Mutations in a minibinder directed at a bacterial L,D-transpeptidase

The binder covered a patch of strands, loops and helix on an L,D-transpeptidase from Pseudomonadota. All structures and binding outcomes described here were computed predictions, not measurements.

Target sequence: MPGDLHVVPDDFFLYFMLKKGMAIRYGVGVGRKDLYESGVFTVARKAKWPWWRPTNAMIQREPNKYARFRNGLKGGPNNPLGARALYLYDDDGRDTYLRIHGTNAPETIGSAVSNGCARLTNKHVKDLYDRVAIGARVYLYPKLKGP

Starting minibinder: MSKKFTKVKIGGKEFVAIPPFFNLPRIEQEIRVEMSKKERRFLYRILEEFAREYVKTGDLEKALEKARRKLAKRLGEGLADKIVREIEKVVKEE

Predicted complex (target, then binder):
């Protein structure tokens, strides 16, 4: 459907669907298998220069690295979500904590290393952000390869 | 070597994939011309037609010339040439 998003983690691409059998293709980095969840979701919220908060799991795994950010980190150049975030909710209207977002580490695009479900360069996520409507469907394909 | 304009299969269906900066905001910024809503819709259509032709034939010069003729007919020769130069820049970027 035009306006939908398809994330193909094994190929490291995200597609924004256009009319007439066309799609815009973005390179993405994806989260590790334990931080990525396949399924069909909805973009329920969008934010420019988002606040970032590590998950409880991140704090538990690496408290020396993440515990100081328990109350959040304001948007900015050191923020792991980068310049934009799209927030994915399930069919029950619950926040899944899955995000499509920018990055402060653009060198990780095209790899399976990092936080979050899908990240783009800030330049690319700004372009995507302006196209995506609240209510857009997001298809996160199974991640069958790698960590 | 990854191509910016290519055919891909997504969910078992074939699509023409295009790069992110093949879009109206970039073109308007680079040619420094503000376009009407009708002109923007027309340009979007031409960009889509260009991408299909180029993916189908692999012939950049012919695809650019087809786009140029359609643009010139509606928008005039000068603006058409500027737009085509920007399309060509997007195609040739690494």
């Amino acid at each position: 459907m035009p306006g939908d998003l398809h994330v193909v983690p094994d190929d490291f691409f995200l597609y924004f669907m256009l009319k007439k059998g066309m799609a815009i293709r973005y390179g993405v980095g994806v989260g590790r298998k334990d931080l990525y969840e396949s399924g069909v979701f909805t973009v329920a919220r969008k934010a420019k220069w988002p606040w970032w908060r590590p998950t409880n799991a991140m704090i538990q795994r690496e408290p020396n690295k993440y515990a100081r950010f328990r109350n959040g980190l304001k948007g900015g150049p050191n923020n792991p979500l980068g310049a934009r975030a799209l927030y994915l909710y399930d069919d029950d209207g619950r926040d899944t904590y899955l995000r499509i977002h920018g990055t402060n580490a653009p060198e990780t695009i095209g790899s399976a290393v990092s936080n979050g479900c899908a990240r783009l360069t800030n330049k690319h996520v700004k372009d995507l952000y302006d196209r995506v409507a609240i209510g857009a469907r997001v298809y996160l394909y199974p991640k069958l390869k790698g960590p | 070597m990854s191509k910016k304009f290519t055919k891909v299969k997504i969910g078992g269906k074939e699509f023409v994939a295009i790069p992110p900066f093949f879009n109206l905001p970039r073109i308007e910024q680079e040619i420094r011309v503000e376009m009407s809503k009708k002109e923007r819709r027309f340009l979007y259509r031409i960009l889509e037609e260009f991408a299909r032709e180029y993916v189908k034939t692999g012939d950049l010069e012919k695809a650019l010339e087809k786009a140029r003729r359609k643009l010139a007919k509606r928008l005039g020769e000068g603006l058409a040439d500027k737009i085509v130069r920007e399309i060509e820049k997007v195609v040739k970027e690494e």

With its second strand, the binder paired backbone to backbone with target G21, A23 and R25. Its first strand lay against target H6, Y15 and M17, the loop following the second strand reached the helix bearing target K123, H124 and D127, and its second helix covered target M22. Each trial mutated the best design so far, the incumbent, and was compared with it. Mutation positions refer to the binder.

1. Once P to V at position 19 was adopted, the binder was predicted to bind far more loosely. This loop proline had only grazed target I24 and R25, yet the variant had no reliable placement on the target. The ring may have mattered by constraining the backbone just past the paired strand.

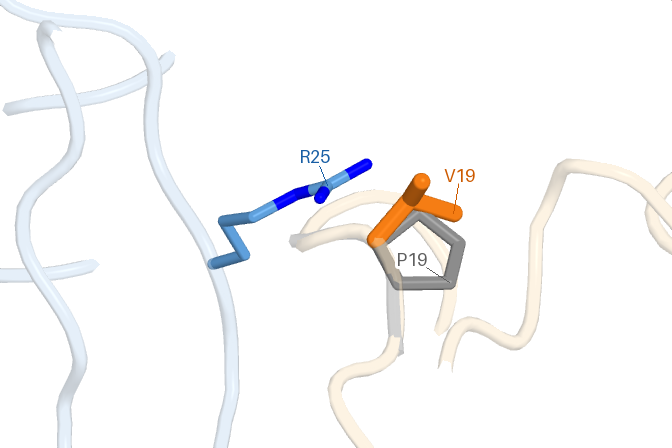
P to V at position 19 beside target R25, with the old side chain gray, the new one orange and target residues blue. Only one of the repeated predictions is pictured each time, with dashes for its possible hydrogen bonds; a bond that most other predictions lack is treated as absent in the text.

2. As for A to E at position 17, the binder ended up with far worse predicted binding. This second-strand alanine had rested against target R25, and the variant could not be placed with confidence. Although glutamate can pair with arginine, the site perhaps lacked room for a long, charged side chain.

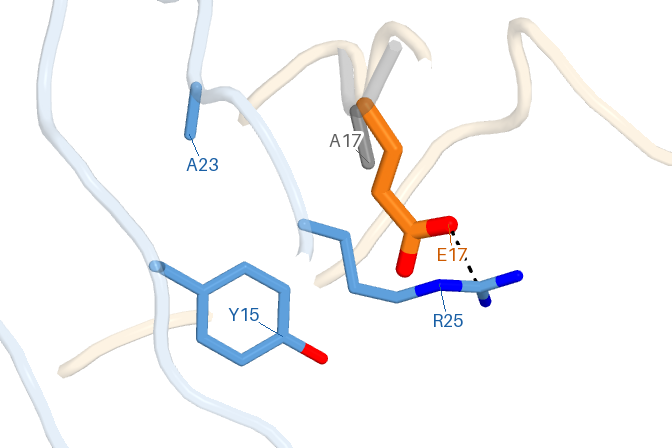
A to E at position 17, with target Y15, A23 and R25.

3. Given V to T at position 8, I to T at position 10 and P to V at position 20, the binder was expected to bind far worse. Binder V8 had contacted target Y15, binder I10 target H6, Y15 and M17, and binder P20 target I24, Y26 and H124. No dependable complex emerged. Hydroxyls on a nonpolar face or a loosened loop could have been responsible, but the mutations were not separated.

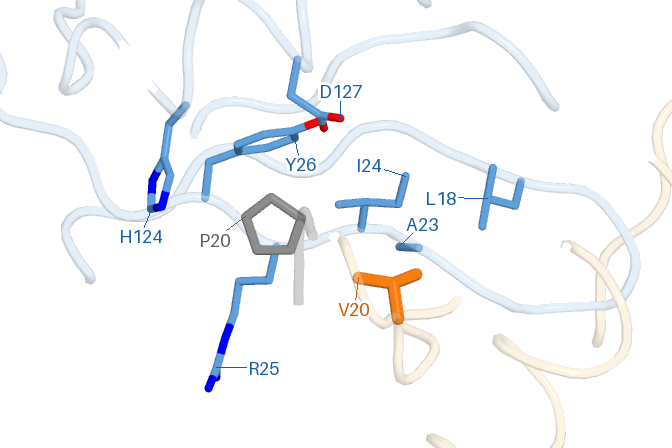
P to V at position 20, laid onto the earlier design's pose, with target residues including I24, Y26 and H124.

4. With the incumbent as the baseline, I to V at position 10 left predicted affinity about the same, and was not kept. The shorter first-strand side chain lost target M17 but still met H6 and Y15, so a branched hydrocarbon one carbon smaller apparently sufficed.

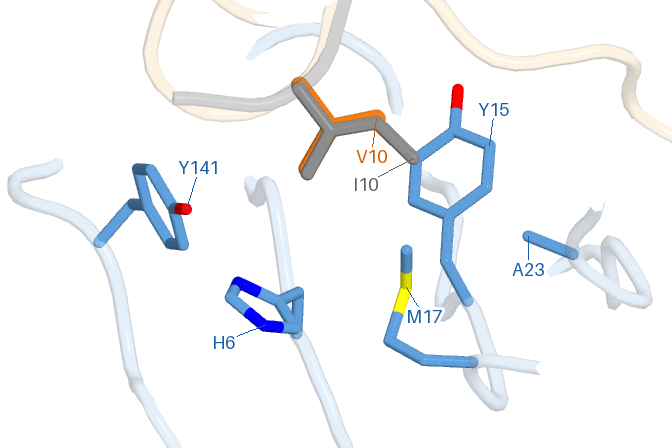
I to V at position 10, with target H6, Y15, M17, A23 and Y141.

5. Once P to F at position 20, Q to Y at position 29 and E to R at position 34 were introduced, the modelled binding was far looser, with no convincing arrangement of the two chains. Only the proline had been in steady contact, against target I24, Y26 and H124. A phenyl ring might have crowded that site, though effects from the first helix (position 29) or a loop (position 34) could not be excluded.

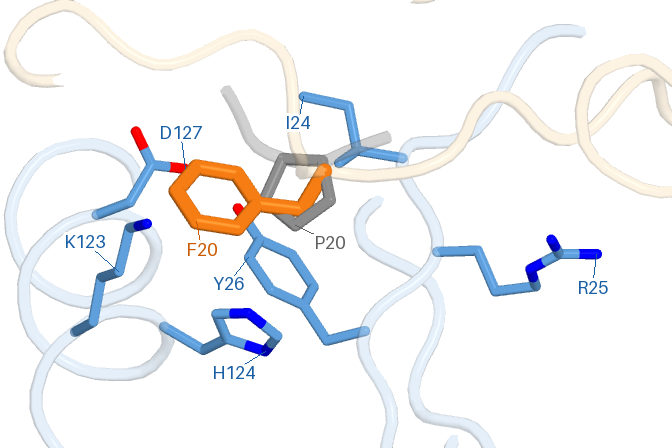
P to F at position 20, with target residues including I24, Y26 and H124.

6. As for F to D at position 22, predicted binding ended up about as before. The loop phenylalanine had made no lasting target contact, whereas aspartate lay against target K123, formed a salt bridge with it and hydrogen-bonded to H124. The cost of removing water from these groups may have offset the pairing. The incumbent stayed.

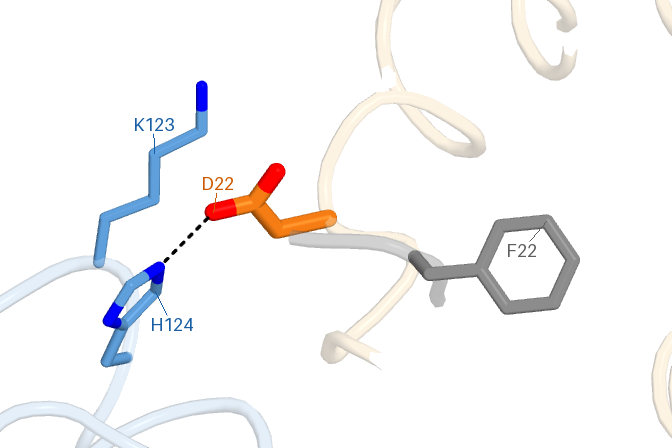
F to D at position 22, with the old binder laid onto the new pose, beside target K123 and H124.

7. Given K to Y at position 3, the binder was expected to bind much as before, and the mutation was dropped. Both loop residues hydrogen-bonded to target R25 through their backbone, which probably made the side chain unimportant.

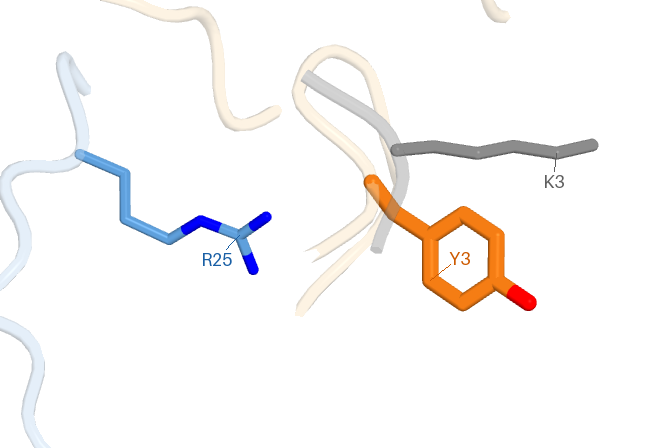
K to Y at position 3, beside target R25.

8. Relative to the incumbent, E to I at position 14 kept computed affinity near baseline. Either second-strand residue only brushed target G21, so the added hydrophobic surface apparently had little to cover. The starting design remained the incumbent.

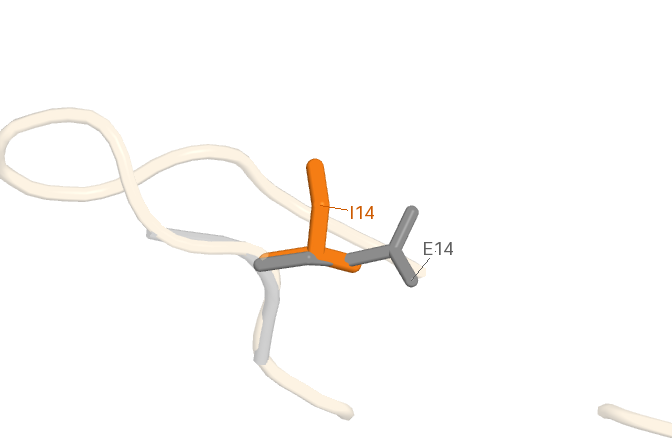
E to I at position 14, with no target residue close enough to be drawn.

9. Once I to V at position 10, F to Y at position 15 and F to D at position 22 were combined, the binder was predicted to bind more tightly. Binder V10 retained target H6, Y15 and M17, and binder Y15, in the second strand, met target M17 and G21 as phenylalanine had. Binder D22 gained contact with target K123 and H124, hydrogen-bonding to the latter, while binder I18 lost target M22. The valine and aspartate had each been neutral alone and the tyrosine was never isolated, so no single mutation could be credited. All three were carried forward.

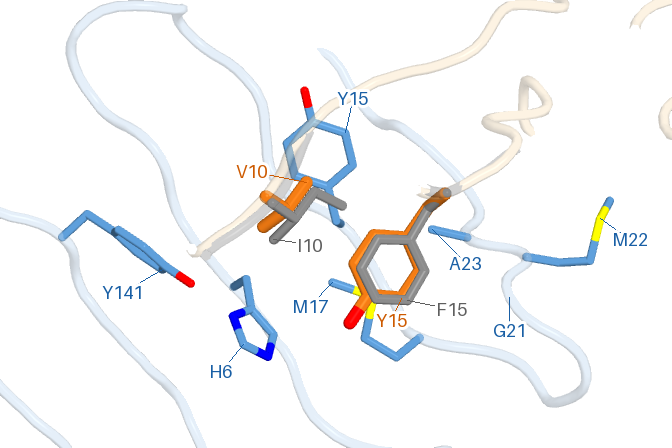
I to V at position 10 and F to Y at position 15, with target residues including H6, Y15, M17 and G21.

10. As for K to S at position 82, the binder ended up with better predicted binding, and this variant became the incumbent. Neither residue, in the fourth helix, made steady target contact, so the contacts did not explain the gain.

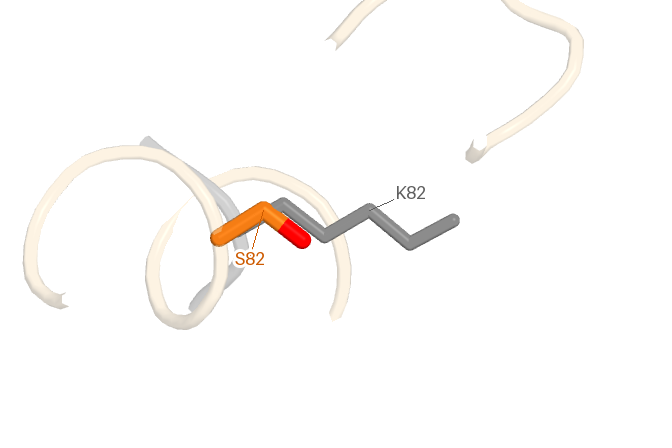
K to S at position 82, with no target residue within drawing range.

11. Given P to V at position 19 on this incumbent, the binder was expected to bind far worse. This time a complex was obtained, in which valine skimmed target I24 and R25 just as proline had. As in trial 1, the result suggested a role in loop shape more than in direct contact.

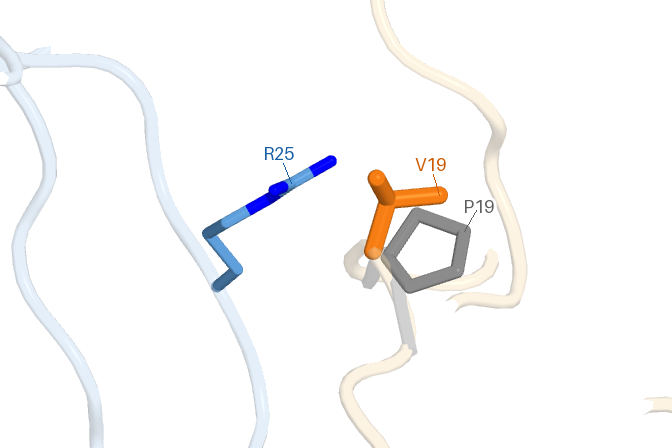
P to V at position 19, beside target R25.

12. With the incumbent as the baseline, P to L at position 20, E to R at position 48 and R to E at position 52 greatly lowered predicted affinity, leaving no trustworthy binding geometry. The proline had sat against target I24, Y26 and H124. In the second helix, binder E48 had covered target L18 and M22, and binder R52 target M22. The effect of exchanging their charges could not be distinguished from that of losing the proline.

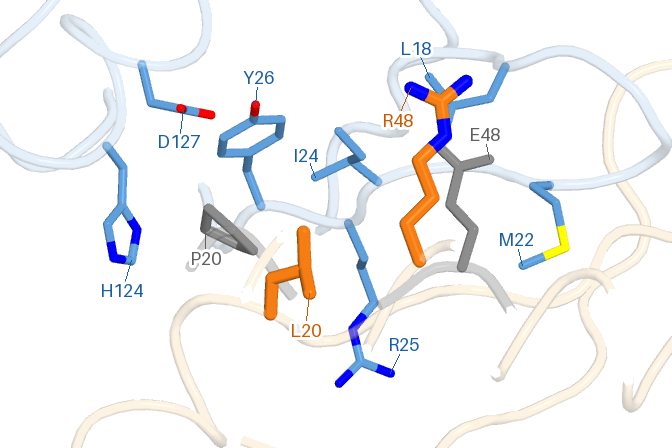
P to L at position 20 and E to R at position 48, with target residues including L18, M22, I24, Y26 and H124.

13. Once Y to L at position 15, P to S at position 20 and D to Y at position 22 were adopted, the modelled binding was far looser. Leucine still met target M17 and G21. Serine kept target Y26 and gained a backbone hydrogen bond to R131, but lost I24 and H124. The new tyrosine lay against target K123 and H124 without aspartate's hydrogen bond. Elsewhere, binder V10 lost target M17, while binder I18 gained target M22 and binder R52 reached target K19 and K20. Poorer loop packing was a plausible but unproven cause.

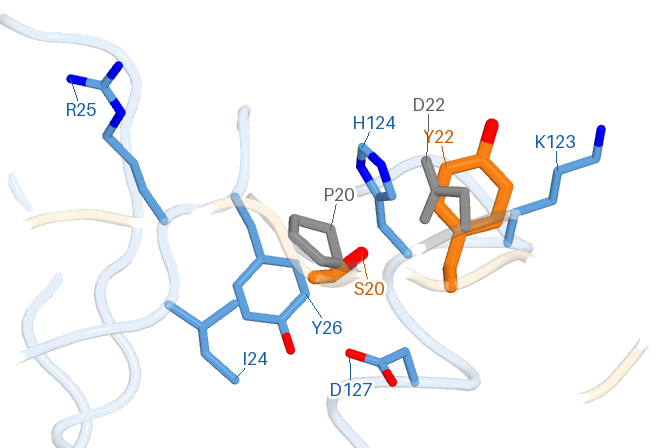
P to S at position 20 and D to Y at position 22, with target residues including I24, Y26, K123 and H124.

14. As for V to N at position 8, predicted binding ended up far worse. Asparagine preserved valine's contact with target Y15 and added hydrogen bonds to Y15 and R25. Binder T6 also bonded to target R25, and binder I18 and R52 gained target M22 and K20, respectively. These additions apparently could not replace a nonpolar side chain that suits both a strand and an aromatic neighbor.

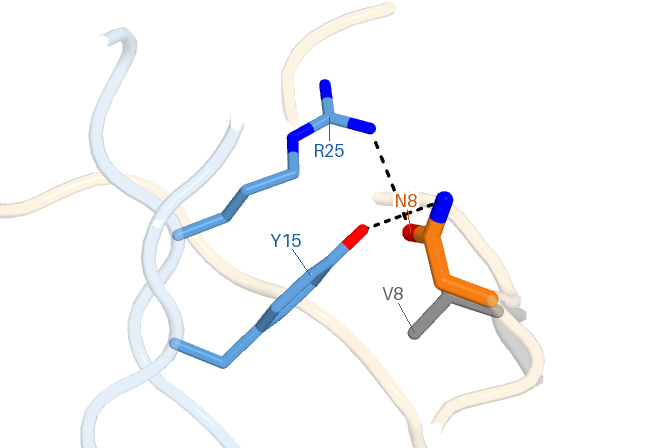
V to N at position 8, with target Y15 and R25.

15. Given I to N at position 31, the binder was expected to bind better, and the mutation was retained. This first-helix position had no persistent target contact before or after, leaving the benefit unexplained at the interface.

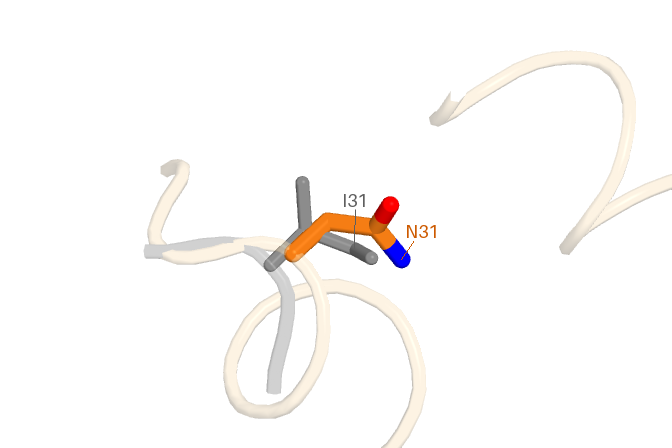
I to N at position 31, with no target residue near enough to be shown.

16. Against the incumbent, V to A at position 10 sharply lowered computed affinity. Valine had engaged target H6, Y15 and M17, whereas alanine merely grazed Y141, probably being too short to fill the site. Binder K3 lost its hydrogen bond to target R25 and binder V16 its contact with target M22, although binder N23 gained a hydrogen bond to target K123.

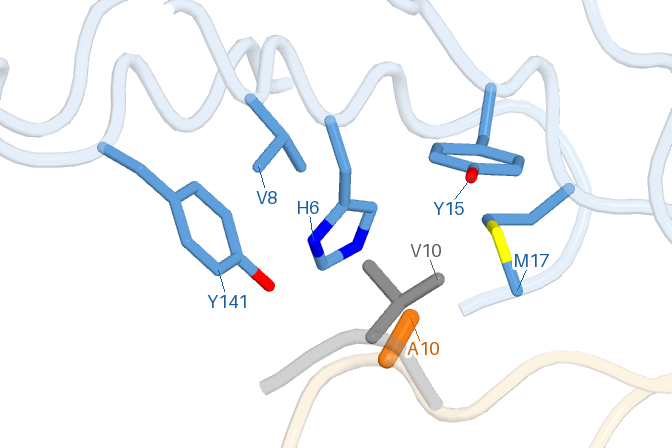
V to A at position 10, with target H6, V8, Y15, M17 and Y141.

17. Once V to F at position 16 was adopted, the binder was predicted to bind more loosely. The second-strand backbone still paired with target G21 and A23, but phenylalanine lost valine's contact with M22, perhaps because the ring did not fit. Binder K3 also lost its bond to target R25, and new hydrogen bonds from binder N23 to target K123 and binder Y44 to target D130 did not compensate.

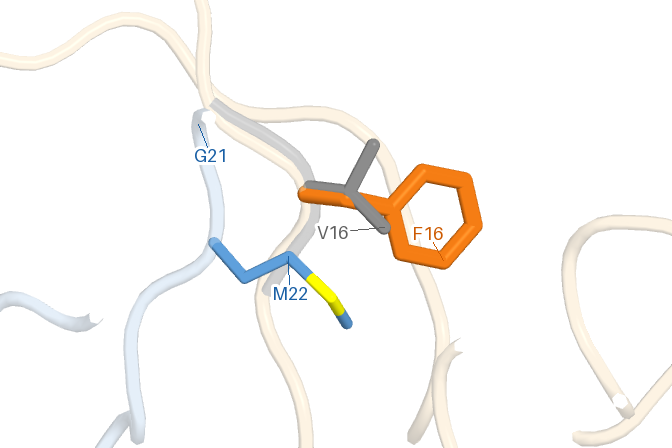
V to F at position 16, with target G21 and M22.

The best design came from trial 15 and was predicted to bind far better than the start, with a confidently modelled interface. It carried I to V at position 10, F to Y at position 15, F to D at position 22, I to N at position 31 and K to S at position 82.

Final minibinder: MSKKFTKVKVGGKEYVAIPPFDNLPRIEQENRVEMSKKERRFLYRILEEFAREYVKTGDLEKALEKARRKLAKRLGEGLADSIVREIEKVVKEE

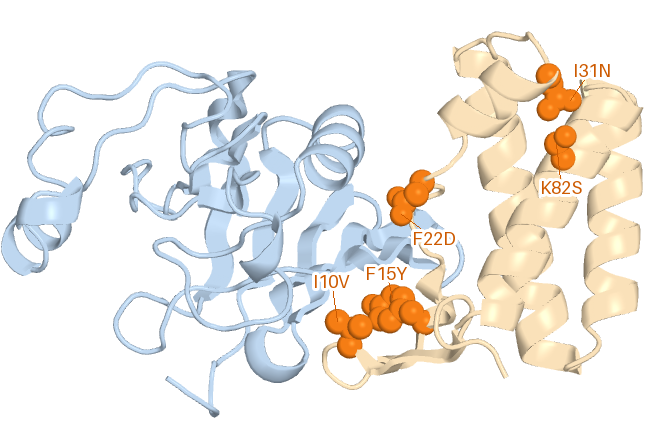
The final complex, with the target pale blue, the binder pale orange and side chains differing from the start as orange spheres.

The predictions favored a binder whose V16 and I18 paired through the backbone with target G21, A23 and R25, with compact side chains along that strand: valine at position 16 against target M22, and alanine at 17 against target R25. The target's H6, Y15 and M17 patch was best served by branched nonpolar residues, valine at binder position 8 and valine or isoleucine at 10, alongside an aromatic ring at 15. In the loop, the predictions favored proline at 19 and probably at 20, against target I24, Y26 and H124, although position 20 was never mutated alone. Aspartate at 22 suited target K123 and H124 but gave no gain by itself. Binder E48 and R52 covered target M22, and the polar residues at 31 and 82 helped without steady target contact. The predictions disfavored replacing the prolines, placing asparagine at 8 or alanine at 10, and enlarging 16 or 17, and extra hydrogen bonds did not make up for lost nonpolar fit.